# Editing a nanobody against an oxidoreductase-like domain

The target is an oxidoreductase-like domain-containing protein from Gammaproteobacteria, possibly just one domain of it. The site spans loops and neighbouring helices from two distant stretches of its chain.

Target sequence: MKPDTVTAMRGLITEVRNTMPFNLPAAALCAGPCRGCPKKLLEYLDQELEDWEQRLDNGEKPSLGDVSKFAKTCRRIHQALAANQLVEPL

Starting nanobody: EVQLLESGGGEVQPGGSLRLSCAASGFTGRVIISSWYRQAPGKQREWVSVIKYEGLINYAESVKGRFTISRDNAKNTLYLQMSSLRAEDTAVYYCAKNVLTRIGGRRKNIQYWGQGTLVTVKP

At the outset, the binder's CDR3 loop meets target Asn18 and Thr19, its framework rests near target Pro25, and CDR1 and CDR2 reach target Asn84 through Glu88. Numbering is sequential along each chain, with no antibody scheme. All structures here are modeled, so read every effect on binding as a prediction rather than a measurement.

## Q111M

Problem: What happens when Gln111 in CDR3 becomes methionine?

Solution: Q111M is expected to enhance affinity greatly and is carried forward. Glutamine only grazes target Asn23 and Leu24, whereas methionine settles against Asn23. Binder Tyr53 also gains contact with target Glu88 and Pro89. A flexible, nonpolar chain may be easier to bury here than an amide.

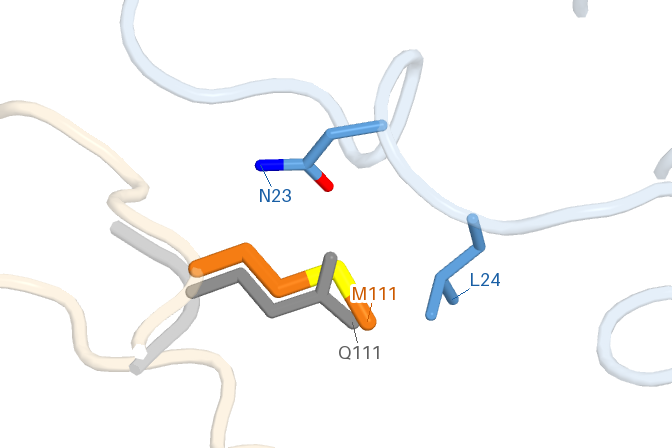
Q111M beside target Asn23 and Leu24, with the old side chain gray, the new one orange and target residues blue. Each close-up shows one of several predicted models, with close polar atoms joined by dashes; the text counts only contacts that most of the models share.

## M111E

Problem: How does a negative charge fare at the same position?

Solution: M111E is expected to hurt badly. Methionine rests on target Asn23, but this variant has no reliable bound arrangement, perhaps because burying a charge is costly.

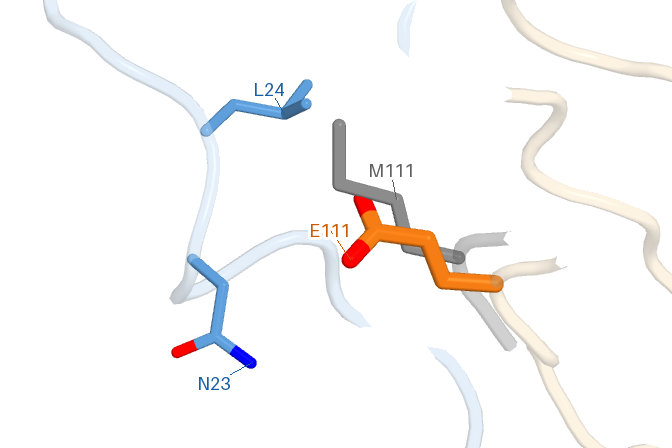
M111E beside target Asn23 and Leu24.

## R107E

Problem: What does reversing the charge of CDR3's Arg107 do?

Solution: R107E is expected to help and joins the best design so far. Arginine forms a salt bridge with target Glu15 and leans on target Thr19, while glutamate merely brushes target Asn18 and Thr19. These contacts do not explain the gain.

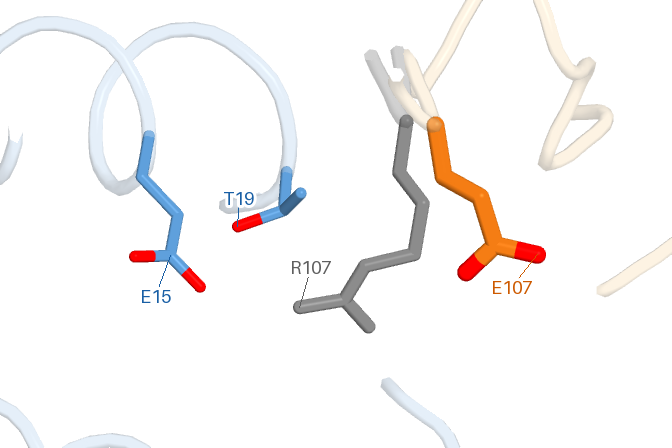
R107E with target Glu15 and Thr19.

## M111N

Problem: What if binder Met111 becomes a short amide?

Solution: M111N is expected to reduce affinity sharply. Asparagine keeps contact with target Asn23 and adds a hydrogen bond to its backbone, but CDR2 loses hydrogen bonds to target Gln85 and Ala31. The new bond seems a poor substitute for methionine's nonpolar reach.

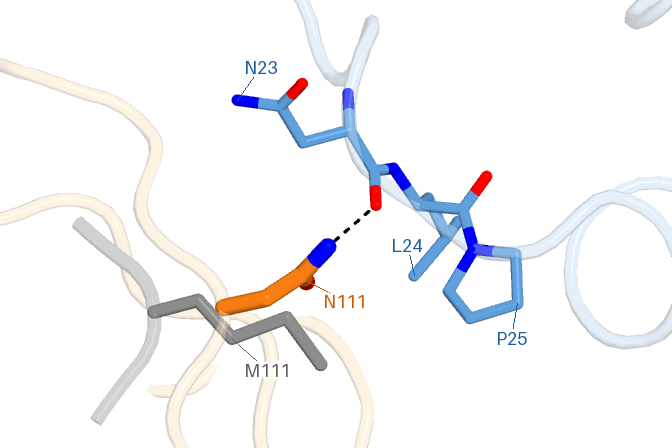
M111N near target Asn23, Leu24 and Pro25.

## E54N

Problem: How does asparagine compare with Glu54 in CDR2?

Solution: E54N is expected to hurt severely. Glu54 lies against target Gln85 and hydrogen-bonds to it through its own backbone. The variant cannot be placed with confidence, suggesting that glutamate's length or charge supports this loop's fit.

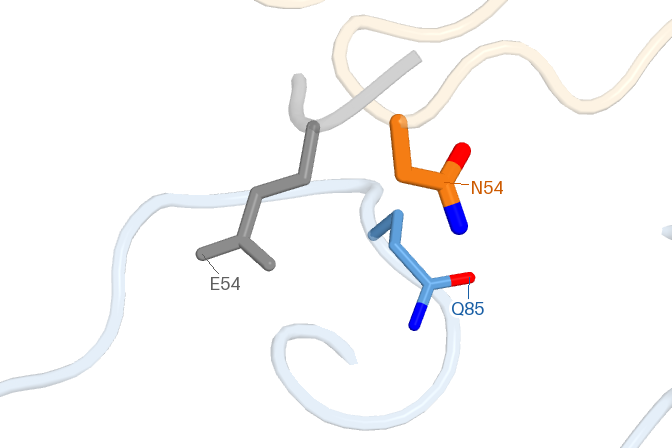
E54N beside target Gln85.

## E54K/M111V

Problem: What about lysine at binder position 54 with valine at 111?

Solution: E54K/M111V is expected to reduce affinity greatly. Lysine preserves the contacts with target Gln85, while the shorter valine scarcely reaches target Asn23. Lost packing may contribute, but the two edits cannot be separated.

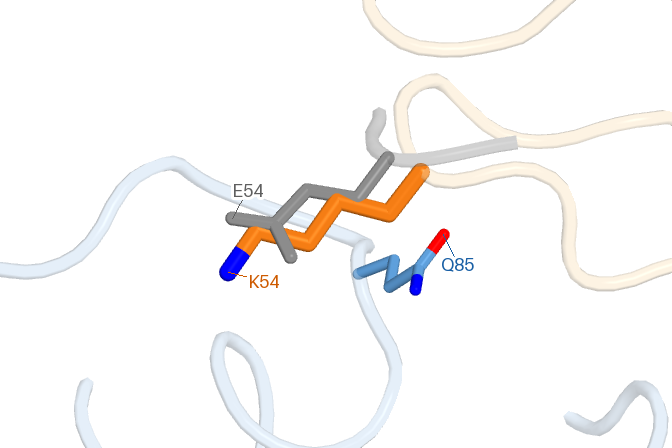
E54K beside target Gln85.

## N109T

Problem: What follows when CDR3's Asn109 becomes threonine?

Solution: N109T is expected to hurt substantially. The backbone hydrogen bond with target Asn18 survives, but the bond to target Asn23 disappears, and packing on target Thr19 gives way to a hydrogen bond. Threonine's branching may shift the loop.

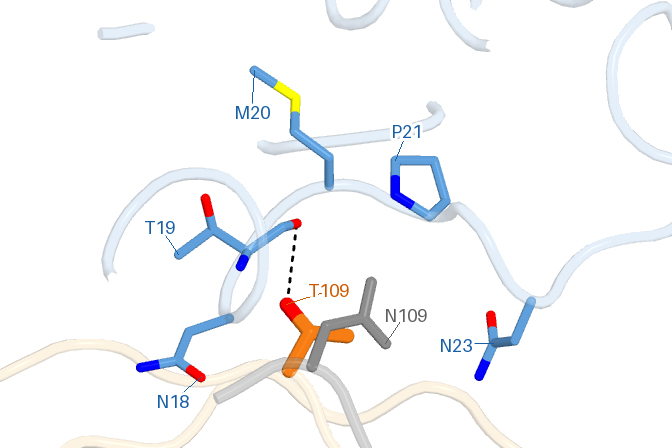
N109T among target Asn18, Thr19, Met20, Pro21 and Asn23.

## E54S/E107Y

Problem: How do serine at binder position 54 and tyrosine at 107 fare together?

Solution: E54S/E107Y is expected to reduce affinity steeply. Beforehand, Glu54 engages target Gln85 and Glu107 skims target Asn18 and Thr19. Afterward, the modeled complex is too uncertain to read, and neither edit can be singled out.

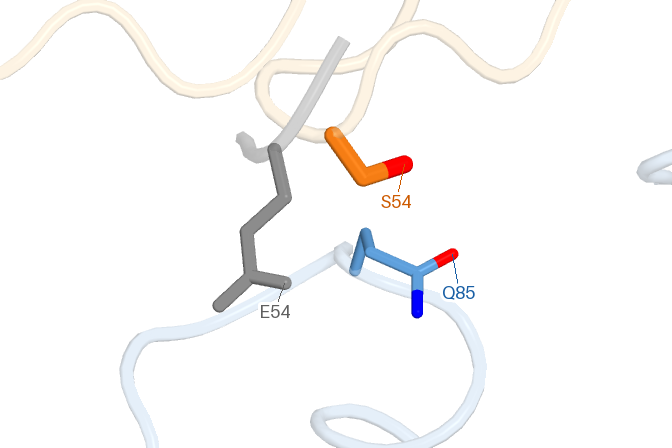
E54S beside target Gln85.

## Y53S

Problem: What if CDR2's Tyr53 shrinks to serine?

Solution: Y53S is expected to hurt greatly. Tyrosine pairs backbones with target Gln85 and spreads across target Gln85, Glu88 and Pro89. Serine yields no dependable placement, probably because it lacks the ring's broad surface.

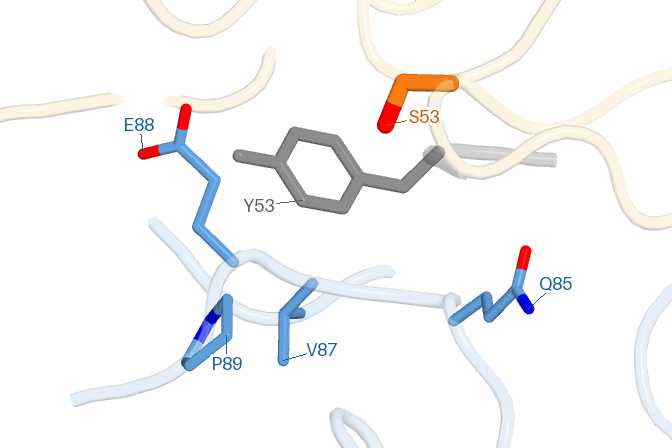
Y53S laid onto the earlier design's pose, with target Gln85, Val87, Glu88 and Pro89.

## K52H

Problem: How does histidine compare with Lys52 in CDR2?

Solution: K52H is expected to reduce affinity sharply. Lysine lies along target Gln85 and Leu86, whereas histidine leaves the binder's position unresolved. A rigid ring may not fit where a flexible chain does.

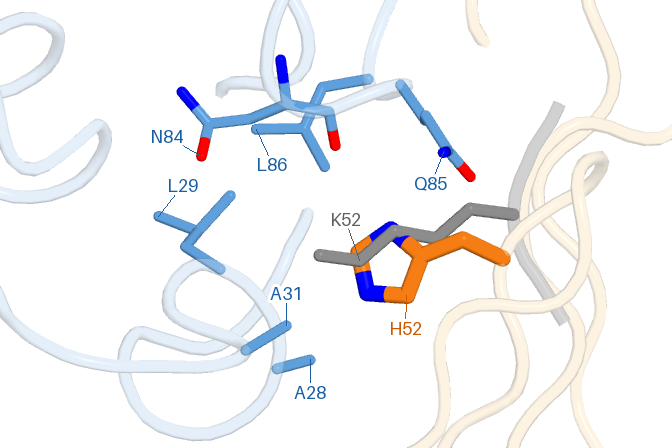
K52H near target Ala28, Ala31, Gln85 and Leu86.

## I110F

Problem: What does an aromatic ring do at CDR3's Ile110?

Solution: I110F is expected to hurt. Isoleucine has no lasting contact with the target, and phenylalanine only grazes target Asn23. Binder Tyr53 also trades its backbone bond with target Gln85 for a bond to target Val87, so the cost may be indirect.

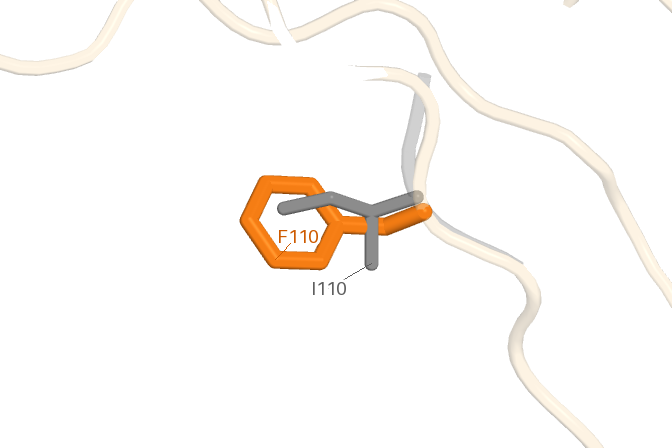
I110F, with no target residue close enough to draw.

## N98W

Problem: What happens when tryptophan replaces Asn98 in CDR3?

Solution: N98W is expected to hurt severely. Asparagine hydrogen-bonds to target Asn23, while the variant finds no convincing bound position. Tryptophan is plausibly too bulky for this polar contact.

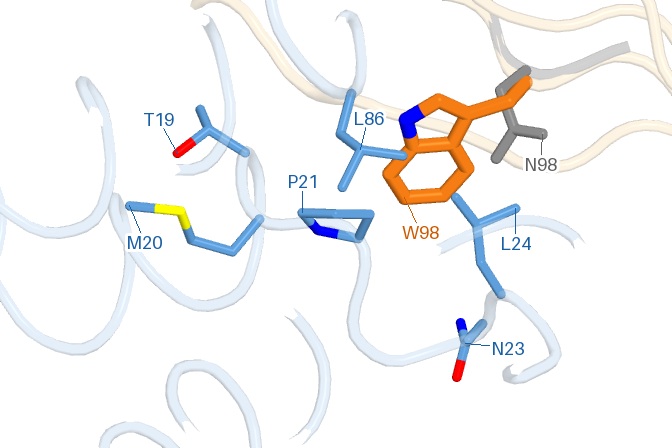
N98W near target Thr19, Asn23, Leu24 and Leu86.

## E54K/L100S

Problem: What comes of pairing lysine at binder position 54 with serine at CDR3's Leu100?

Solution: Together, E54K/L100S is expected to reduce affinity greatly. Lysine again holds target Gln85, and serine meets target Glu88 more closely than leucine does. Elsewhere, binder Ile33 loses target Leu24 and binder Lys52 loses target Leu86. Both lysine variants fare poorly, but neither isolates E54K.

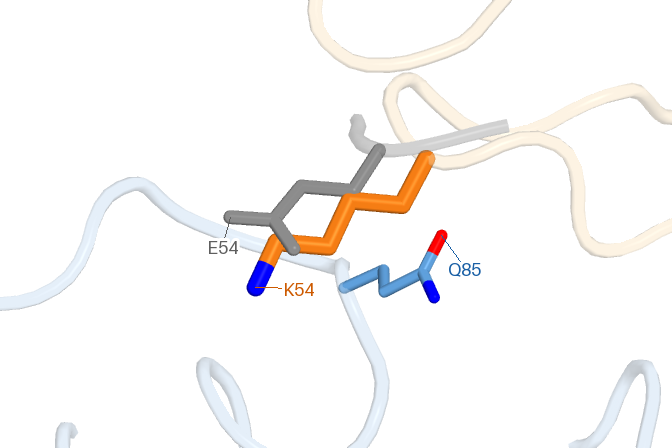
E54K with target Gln85.

## K52G

Problem: What if binder Lys52 has its side chain removed?

Solution: K52G is expected to leave affinity about unchanged, and lysine stays. Glycine loses target Leu86 and hardly meets target Gln85, but new contacts may compensate: binder Ile32 with target Val87, and binder Leu56 with target Asn84. Histidine's trouble therefore seems to come from the ring itself.

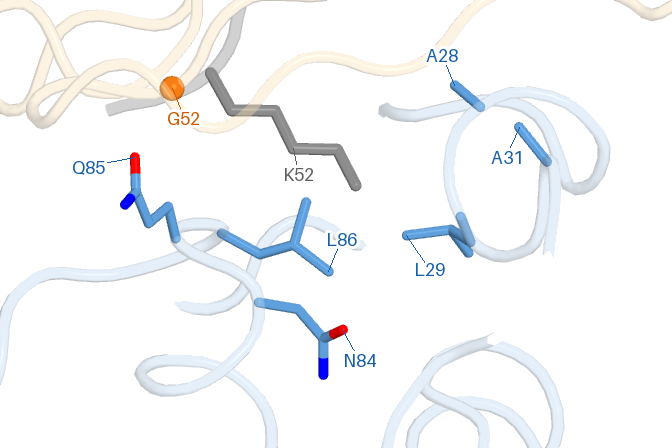
K52G near target Ala28, Asn84, Gln85 and Leu86.

## V50I/K108Y

Problem: How do isoleucine at CDR2's Val50 and tyrosine at CDR3's Lys108 fare?

Solution: V50I/K108Y is expected to enhance affinity, and both edits enter the best design so far. Isoleucine just reaches target Ala28, where valine makes no consistent contact. Tyrosine rests on target Asn18, as lysine does. Extra nonpolar surface may help, though neither edit can take sole credit.

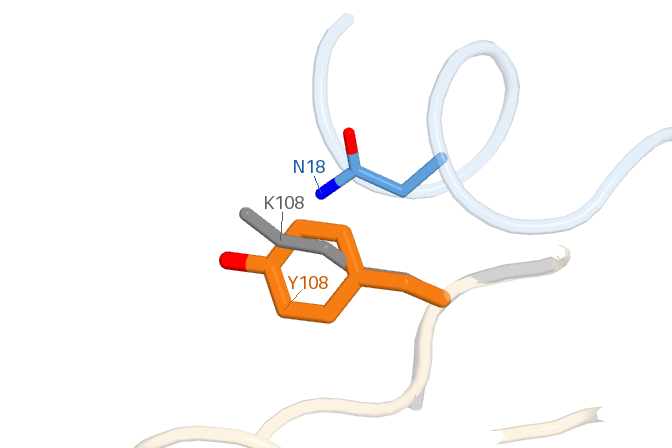
K108Y beside target Asn18.

## I33G/K52G

Problem: What if CDR1's Ile33 and CDR2's Lys52 both become glycine?

Solution: I33G/K52G is expected to hurt. Binder position 33 loses target Leu24 and Leu86, and position 52 retains only a faint touch on target Gln85. Since K52G alone is neutral in the earlier design, losing isoleucine's hydrophobic contact is the likelier cause.

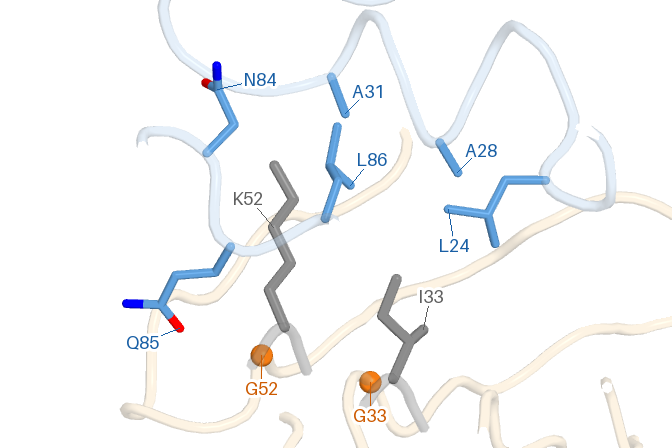
I33G/K52G near target Leu24, Gln85 and Leu86.

## I33V

Problem: How does valine compare with binder Ile33?

Solution: I33V is expected to make little difference, so isoleucine stays. Valine keeps target Leu24 but no longer reaches target Leu86, suggesting that a smaller hydrophobic side chain suffices.

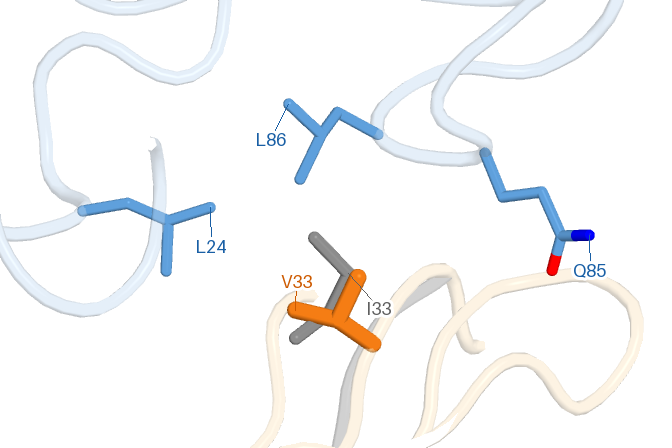
I33V with target Leu24, Gln85 and Leu86.

## The final design

The overall best design carries V50I/R107E/K108Y/Q111M. Together these edits are expected to enhance affinity greatly over the start, and the interface is modeled with confidence.

Final sequence: EVQLLESGGGEVQPGGSLRLSCAASGFTGRVIISSWYRQAPGKQREWVSIIKYEGLINYAESVKGRFTISRDNAKNTLYLQMSSLRAEDTAVYYCAKNVLTRIGGREYNIMYWGQGTLVTVKP

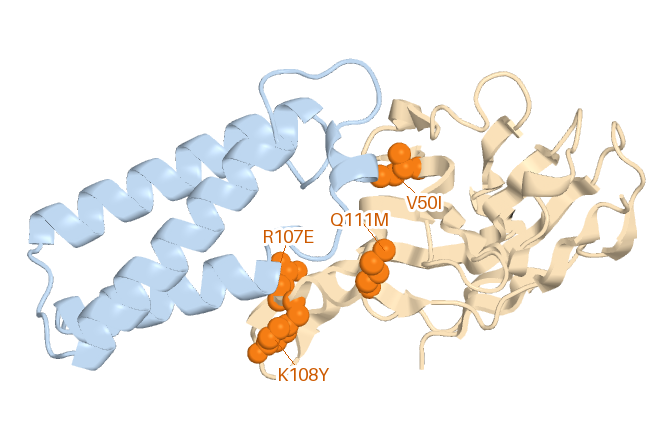
The final complex, with the target pale blue, the binder pale orange and side chains that differ from the start as orange spheres.

## What this target wants

Around target Asn23, the predictions favor a long, nonpolar methionine at binder position 111 and small, hydrogen-bonding asparagines at 98 and 109. They also prefer glutamate to arginine at binder position 107, and favor binder Ile50 and Tyr108 as a pair.

Around target Gln85, they favor a CDR2 that offers backbone hydrogen bonds, with aromatic Tyr53 and Glu54 in place. Binder position 33 suits isoleucine or valine against target Leu24, while 52 accepts lysine or glycine. The salt bridge from binder Arg30 to target Glu88 and the framework contacts of Tyr37 and Trp47 also feature in the interface, though no edit tests them.

On the binder, the predictions argue against polar or charged residues at 111, rings at 52, 98 or 110, threonine at 109, and smaller side chains at 53 or 54.